Fitting an antibody to ferrous iron transport protein A

How can one binding site accommodate both oily side chains, which are best kept from water, and charged ones, which are costly to take out of it? That is the problem posed by our target, ferrous iron transport protein A from Eubacteriales, where a hydrophobic stretch of strand and loop lies beside basic and acidic residues. Every structure and binding outcome here comes from computation, and none has been measured in an experiment.

The target sequence is: MNELIRLCDLQINKTAVVAEFCAGKMTQRINDLGIVEGSEITPVFIAPFGDPVAYSVKHTLIALRRKDSRLILVRCEDDI

The starting antibody Fv is: VH: EVQLVESGGGLVQPGGSLRLSCAASGFTISSFYMHWVRQAPGKGLEWVASIHSGSGDISYADSVKGRFTISADTSKNTAYLQMNSLRAEDTAVYYCARGMDFTGPSEEDKKLYWGQGTLVTVSS VL: DIQMTQSPSSLSASVGDRVTITCRASQSIGNFLAWYQQKPGKAPKLLIYSASTLDSGVPSRFSGSRSGTDFTLTISSLQPEDFATYYCQQSYDTPYTFGQGTKVEIK

The predicted pose of the binder on its target:
Amino acid sequence: MNELIRLCDLQINKTAVVAEFCAGKMTQRINDLGIVEGSEITPVFIAPFGDPVAYSVKHTLIALRRKDSRLILVRCEDDI
Amino acid sequence: EVQLVESGGGLVQPGGSLRLSCAASGFTISSFYMHWVRQAPGKGLEWVASIHSGSGDISYADSVKGRFTISADTSKNTAYLQMNSLRAEDTAVYYCARGMDFTGPSEEDKKLYWGQGTLVTVSS
Amino acid sequence: DIQMTQSPSSLSASVGDRVTITCRASQSIGNFLAWYQQKPGKAPKLLIYSASTLDSGVPSRFSGSRSGTDFTLTISSLQPEDFATYYCQQSYDTPYTFGQGTKVEIK
Repeated sequence: MNELIRLCDLQINKTAVVAEFCAGKMTQRINDLGIVEGSEITPVFIAPFGDPVAYSVKHTLIALRRKDSRLILVRCEDDI
Repeated sequence: EVQLVESGGGLVQPGGSLRLSCAASGFTISSFYMHWVRQAPGKGLEWVASIHSGSGDISYADSVKGRFTISADTSKNTAYLQMNSLRAEDTAVYYCARGMDFTGPSEEDKKLYWGQGTLVTVSS
Repeated sequence: DIQMTQSPSSLSASVGDRVTITCRASQSIGNFLAWYQQKPGKAPKLLIYSASTLDSGVPSRFSGSRSGTDFTLTISSLQPEDFATYYCQQSYDTPYTFGQGTKVEIK
């Protein structure tokens, strides 16, 4: 129901569900990290000087740079 | 223990060149972003350049692009800033910093570290 | 370039005072903001990253908050060792720009 946003645009400490990947072979590299459609993902730390951002996925921290996280579309569910 | 020691600063004429070194110990530099940040006397902070030598990521501030080159020598565990075509406005204390690695095994990997700085003066 | 406008440029306060420093971004930067403390002749020290996350070892009297493009560093009870210059820095996009600094002087 909610619109898709890029993972790099997700607010810190907000949990979203991975919905789509932008075209390209990066999808398999991202899937190999354990980030697949249906994964819950939460940005938890943003490094000074821009990159990387640490994301929590299934209680594991994964560092992604914005050039990669912009290719992941997520659905953030906001109630009330 | 993590340490960063800058060297190579000094007095140089406009148009000249200097190479700054940031000798690192207590960690492997290829695992971290390394940054250069400068501060002109009595002024604020200005980011200059960053490198992650393990991934090959490099970025520069527009004010130095084409004149400065950031690099690293992993065998010497040292980052460098080659500064060419120096101008008076490049006069500053230059700090080296090690970025955070949120996925590292230790808590010290998750901290930002700075060197003590090295002064570059560009003057006729 | 993203401009970071800090206010005030300087302030004087007494030990025990609540001190508030603000920083406004010229565009949306999310939580990609850090706060630093710098004392004369020393390298900057990271206080807060991700807008509100306190770096380890930093006293709990320091806090950060965000409202839209406005960011606030608060010192709840100023101590003598807090005399310093404070900088915000956006970490959203290159060049990673700093605010111009706020000098905190103790009366």

Numbering runs sequentially along each chain and follows no antibody convention. At the start, target F49 sits between the two antibody chains, among heavy-chain H35, V37, W47 and L112 and light-chain Q89 and Y96. Each step is compared with the best design so far, which we call the reference.

If we make light-chain F32Y and Y96E, would you expect a stronger or weaker binder? Much stronger, the prediction says. In CDR-L1, F32 rests against target I46 and V53. Tyrosine keeps those contacts, reaches target G50 and hydrogen-bonds to the backbone of target C8. In CDR-L3, E96 still touches target F49, gives up G50 and forms a salt bridge with target R66. Both mutations add a polar partner while keeping some packing, which plausibly explains the gain, though we cannot divide the credit. This design becomes the reference.

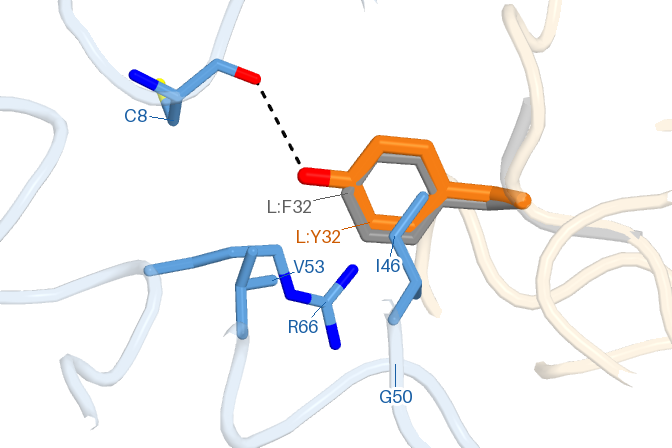
Light-chain F32Y is shown with the old side chain in gray, the new one in orange, and target C8, I46, G50, V53 and R66 in blue. In every panel, a dashed line is a polar contact in that particular model; some don't hold up in repeat predictions, and the text doesn't count them.

How do heavy-chain Y33D and F102T alter the interaction? It is predicted to be enhanced. In CDR-H1, Y33 lies against target D51 and R65, whereas aspartate makes a salt bridge with R65. In CDR-H3, the smaller T102 lets go of target F45 and I46 but stays against A47, P52 and A54. Pairing the arginine with an acid is an attractive explanation, although the threonine may also contribute. Both mutations are carried forward.

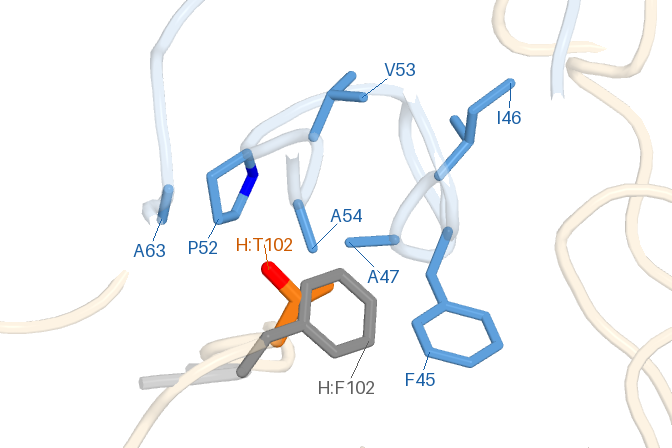
Heavy-chain F102T is shown with target F45, I46, A47, P52 and A54.

Do heavy-chain D33H and D57T, with light-chain Y92W, leave binding unchanged? No, predicted binding falls sharply. In the reference, heavy-chain D33 pairs with target R65, and D57 in CDR-H2 pairs with target R65 and K67. Light-chain Y92, in CDR-L3, hydrogen-bonds through its backbone to target R66. The variant cannot be placed reliably, so its contacts are unknown, but removing acids that face a basic patch is a likely cost. The reference stands.

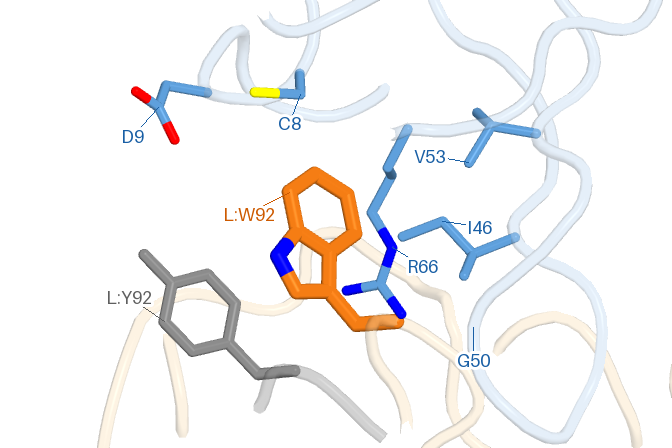
Light-chain Y92W is overlaid on the earlier design's pose, near target C8, D9 and R66.

Is the pair heavy-chain H52D and L112M an upgrade? No, it is modelled as more of a sidegrade. In CDR-H2, D52 turns the histidine's contact with target R65 into a salt bridge, but heavy-chain D57 loses its own bridge to that arginine, so one acid may simply replace another. In CDR-H3, methionine touches target P48 and F49 just as leucine does. Neither mutation is kept.

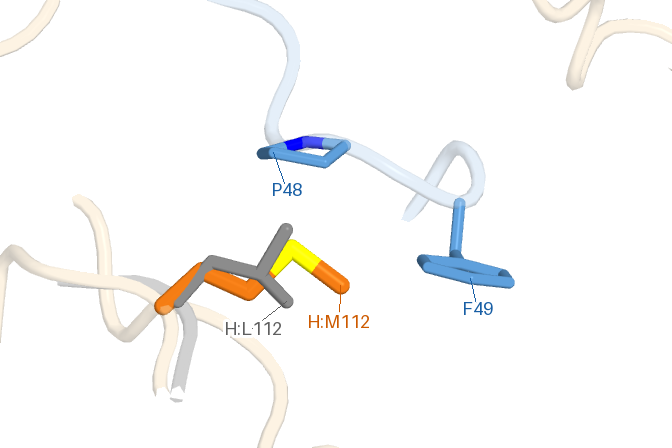
Heavy-chain L112M is shown beside target P48 and F49.

What is the binding outcome of heavy-chain L112I with light-chain S50R? A large predicted reduction. Heavy-chain L112 normally lies against target P48 and F49, while light-chain S50, in CDR-L2, sits close to target F45 and hydrogen-bonds to the backbone of I46. Arginine may be too long for that spot, and isoleucine branches differently from leucine, but without a trustworthy structure for the variant these remain guesses. We keep the reference.

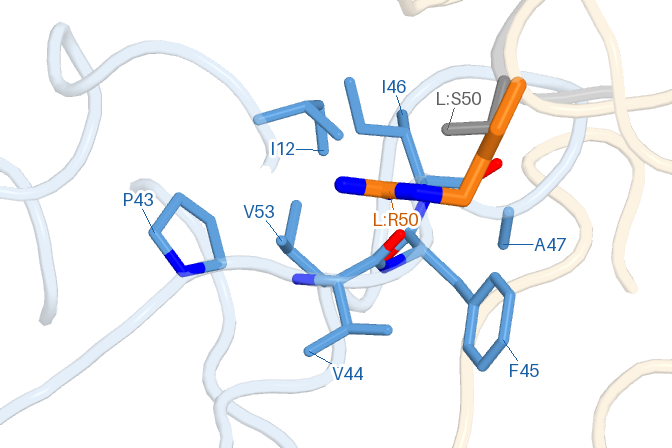
Light-chain S50R is overlaid on the earlier design's pose, near target V44, F45 and I46.

What would you predict for complex formation with heavy-chain D33S and light-chain Y32F? It is predicted to be strongly disfavored. Serine gives up the salt bridge to target R65 and finds no lasting partner. Phenylalanine still meets target I46 and G50, but it lacks the hydroxyl and touches V53 in place of R66. Some new packing elsewhere, on target F45 and P48, apparently cannot compensate. Either mutation could be responsible, and both are dropped.

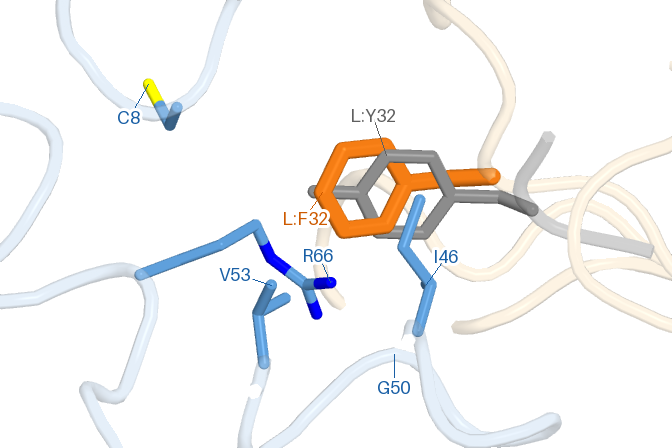
Light-chain Y32F is shown with target C8, I46, G50, V53 and R66.

Would heavy-chain D101N and L112F give a stronger or weaker binder? A much weaker one, by prediction. Both lie in CDR-H3, where D101 has no persistent contact with the target and L112 touches target P48 and F49. No dependable binding arrangement emerges for the variant. A rigid ring might crowd target F49, or the lost charge might matter to the antibody loop's shape, but the contacts cannot tell us. The reference is unchanged.

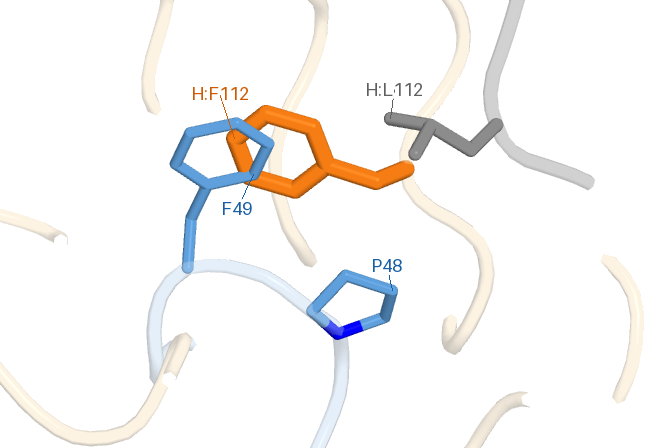
Heavy-chain L112F is overlaid on the earlier design's pose, beside target P48 and F49.

How do heavy-chain D33Y and light-chain Y32F, which restore the starting residues, alter the interaction? The modelled interaction is greatly diminished. Heavy-chain Y33 leans on target P52 and R65 but cannot form a salt bridge, and light-chain F32 touches target I46 and V53 while losing G50 and R66. New heavy-chain hydrogen bonds to target D51 do not rescue it. Because these positions again change together, we can infer only that the aspartate, the tyrosine hydroxyl or both matter. The reference retains both.

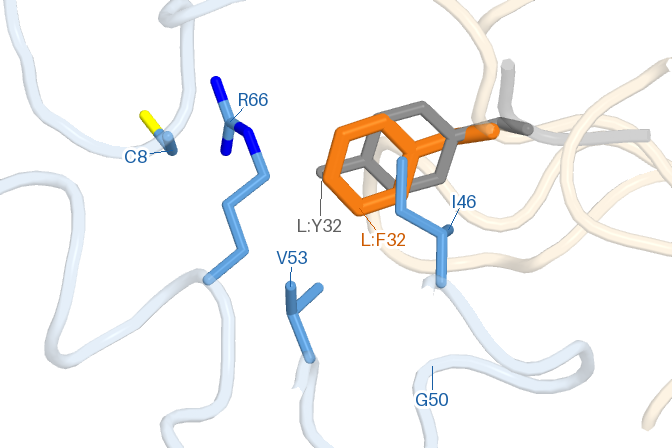
Light-chain Y32F is shown among target C8, I46, G50, V53 and R66.

Does binding stay the same with heavy-chain D57T, T102N and L112I? No, it is expected to drop a long way. T57 only grazes target K67, where aspartate bridges to both R65 and K67. N102 merely brushes the surface around target A47 and A54, against which threonine packs. I112 keeps target F49 but loses P48. Charge pairing and nonpolar fit seem to erode together, so no single mutation takes the blame, and none is retained.

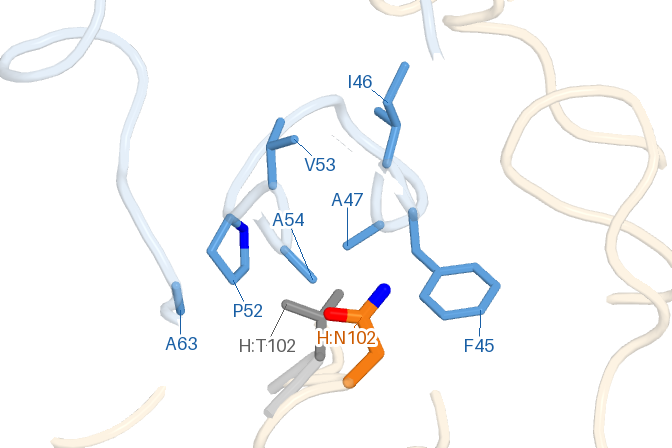
Heavy-chain T102N is shown with target F45, I46, A47, P52 and A54.

Are heavy-chain T103Q and L112P, with light-chain S50L, an upgrade? No, they are a large predicted downgrade, and the antibody sits differently on the target. T103, in CDR-H3, rests on target A54, L61, I62 and A63, whereas glutamine hydrogen-bonds to the backbone of target C8, D9 and L10. Heavy-chain P112 no longer holds target P48 and F49, and light-chain L50 leaves target F45 and I46. The new hydrogen bonds belong to another arrangement and apparently do not repay what is lost. We stay with the reference.

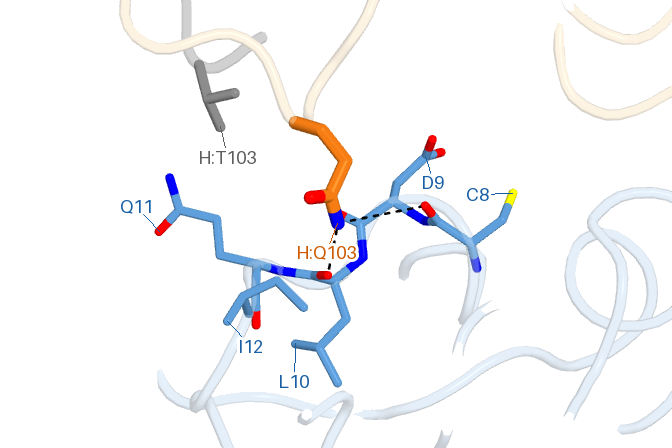
Heavy-chain T103Q is shown near target C8, D9, L10 and Q11, with the old binder overlaid on the new pose.

What happens to binding with heavy-chain D33Y and M100H plus light-chain T53I? The computed result is a steep reduction. In the reference, heavy-chain D33 pairs with target R65, M100 in CDR-H3 covers target A47 and P48, and light-chain T53 in CDR-L2 touches target F45. The variant's placement is too uncertain to read. Losing the acid and setting a polar ring against a nonpolar patch are both plausible costs. These mutations are discarded.

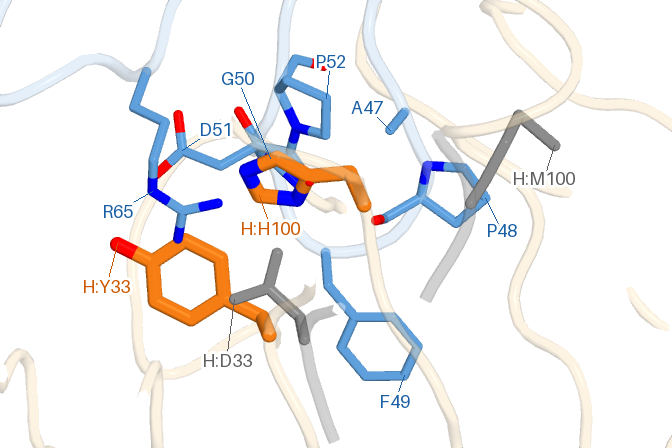
Heavy-chain M100H and D33Y are overlaid on the earlier design's pose, near target A47, P48, D51 and R65.

What do you expect heavy-chain H52R and T102K to do to complex formation? It is predicted to be heavily disfavored. Like the histidine, R52 touches target R65, but it now brings positive charge close to positive charge, even though it also reaches target D51. K102 leaves target A47, P52 and A54 for F45. Repulsion and the loss of a compact fit probably both count, and the reference holds.

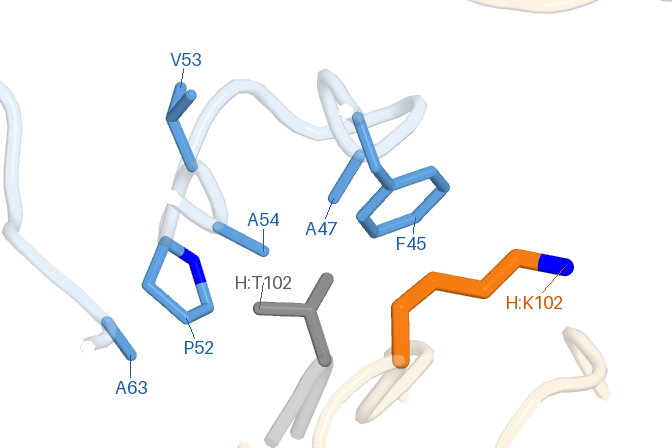
Heavy-chain T102K is shown with target F45, A47, P52 and A54.

With heavy-chain L112M and light-chain T53N, would you call the binder stronger or weaker? Far weaker, as modelled. Methionine again keeps target P48 and F49, while asparagine loses the threonine's contact with target F45. Since L112M appears in an earlier step with little net effect, suspicion falls on T53N, which removes a methyl group suited to an aromatic neighbor. That is an inference, as neither mutation is tested alone. Neither goes forward.

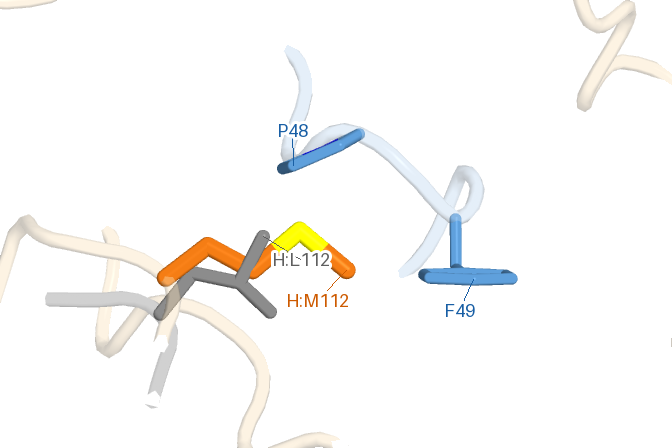
Heavy-chain L112M is shown next to target P48 and F49.

How is the interaction altered by heavy-chain S55E with light-chain N31D and D93Q? The prediction is that it is enhanced. In CDR-H2, E55 keeps the hydrogen bond from its backbone to target K67, adds a salt bridge to that lysine and lies against target R65. In CDR-L1, D31 still touches target I12 and now hydrogen-bonds to its backbone. In CDR-L3, Q93 just brushes target R66, where aspartate has no stable contact. Elsewhere, heavy-chain T102 gains a hydrogen bond to the backbone of target A54, and light-chain Y92 gains one to target D9. An added acid suits the basic patch, but the credit belongs to the set, which becomes the reference.

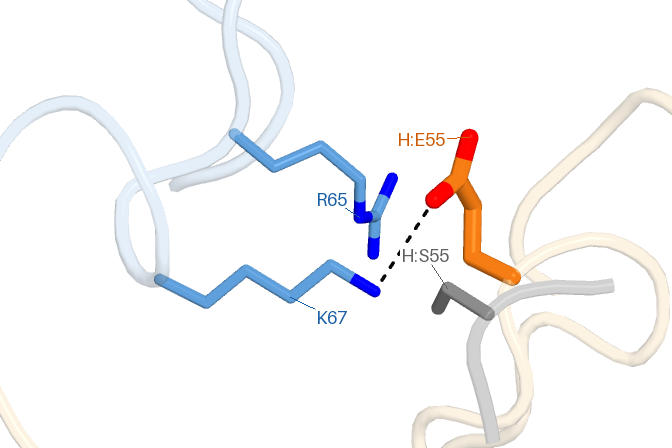
Heavy-chain S55E is shown with target R65 and K67.

Does heavy-chain L112Y, with light-chain T53R and Q89M, leave binding unchanged? No, computed binding goes far down, and the antibody adopts another pose. Heavy-chain L112 and light-chain Q89, in CDR-L3, both flank target F49, and neither replacement keeps a consistent hold on the target. Light-chain R53 trades target F45 for a salt bridge with target E3, which seems poor compensation for disturbing the pocket around F49. The reference remains.

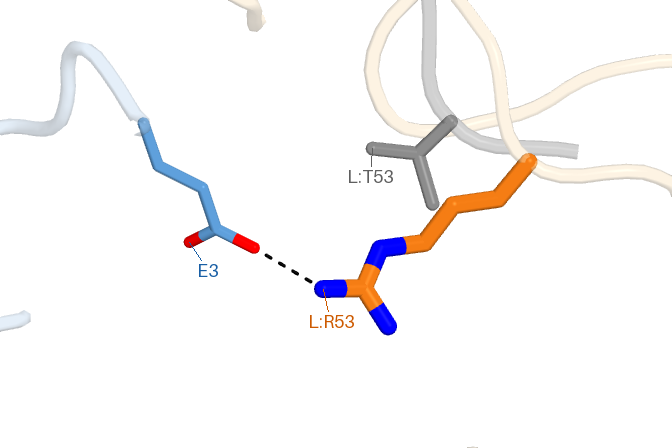
Light-chain T53R is shown with target E3, with the old binder overlaid on the new pose.

Are light-chain Y32R, Y49D and E96Q an upgrade? No, a substantial downgrade is predicted. R32 preserves the hydrogen bond to the backbone of target C8 and the contact with I46, but loses G50 and R66. Framework Y49 lies against target F45 and P48, whereas aspartate scarcely reaches F45 and I46. Q96 stays against target F49 and even hydrogen-bonds to its backbone. Meanwhile, heavy-chain E55 shifts its salt bridge from target K67 to R65. Lost aromatic packing is a reasonable explanation, though it is not isolated, and the mutations are set aside.

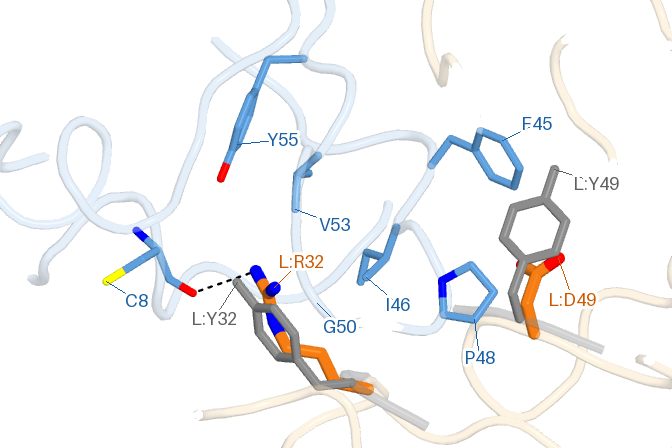
Light-chain Y32R and Y49D are shown with target C8, F45, I46, P48 and G50.

The best design overall carries heavy-chain Y33D, S55E and F102T, and light-chain N31D, F32Y, D93Q and Y96E. It is predicted to bind far better than the start, and its interface is modelled with confidence.

Its sequence is: VH: EVQLVESGGGLVQPGGSLRLSCAASGFTISSFDMHWVRQAPGKGLEWVASIHSGEGDISYADSVKGRFTISADTSKNTAYLQMNSLRAEDTAVYYCARGMDTTGPSEEDKKLYWGQGTLVTVSS VL: DIQMTQSPSSLSASVGDRVTITCRASQSIGDYLAWYQQKPGKAPKLLIYSASTLDSGVPSRFSGSRSGTDFTLTISSLQPEDFATYYCQQSYQTPETFGQGTKVEIK

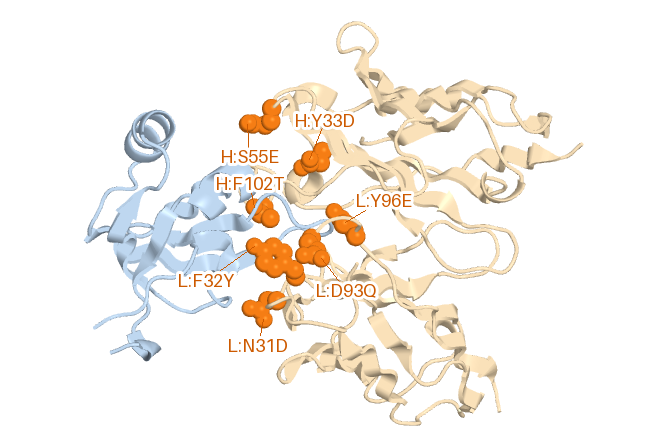
The whole final complex is shown with the target in pale blue, the binder in pale orange and the side chains that differ from the start as orange spheres.

So what does this target want from a binder? The predictions favor an intact pocket for target P48 and F49, lined by heavy-chain H35, V37, W47, M100 and L112 and light-chain L46, Y49, Q89, S91 and E96. Heavy-chain position 112 suits leucine and perhaps methionine. Against the neighboring strands they favor compact side chains, with threonine at heavy-chain 102 and 103 and light-chain 53, and serine at light-chain 50.

Around that core, the predictions favor acids at heavy-chain 33, 55 and 57, facing target R65 and K67, while a further acid at heavy-chain 52 shows no evident benefit. They also favor light-chain D31 and Y32, which hydrogen-bond to the target backbone. Light-chain E96 is retained, although its early salt bridge to target R66 is absent from the final model.

They disfavor removing the heavy-chain acids, placing positive charge beside target R65, enlarging the compact residues and giving up packing on target F45, P48 or F49, even in exchange for new polar contacts. Because the mutations come in groups, these preferences are firmer for the combinations than for any single residue.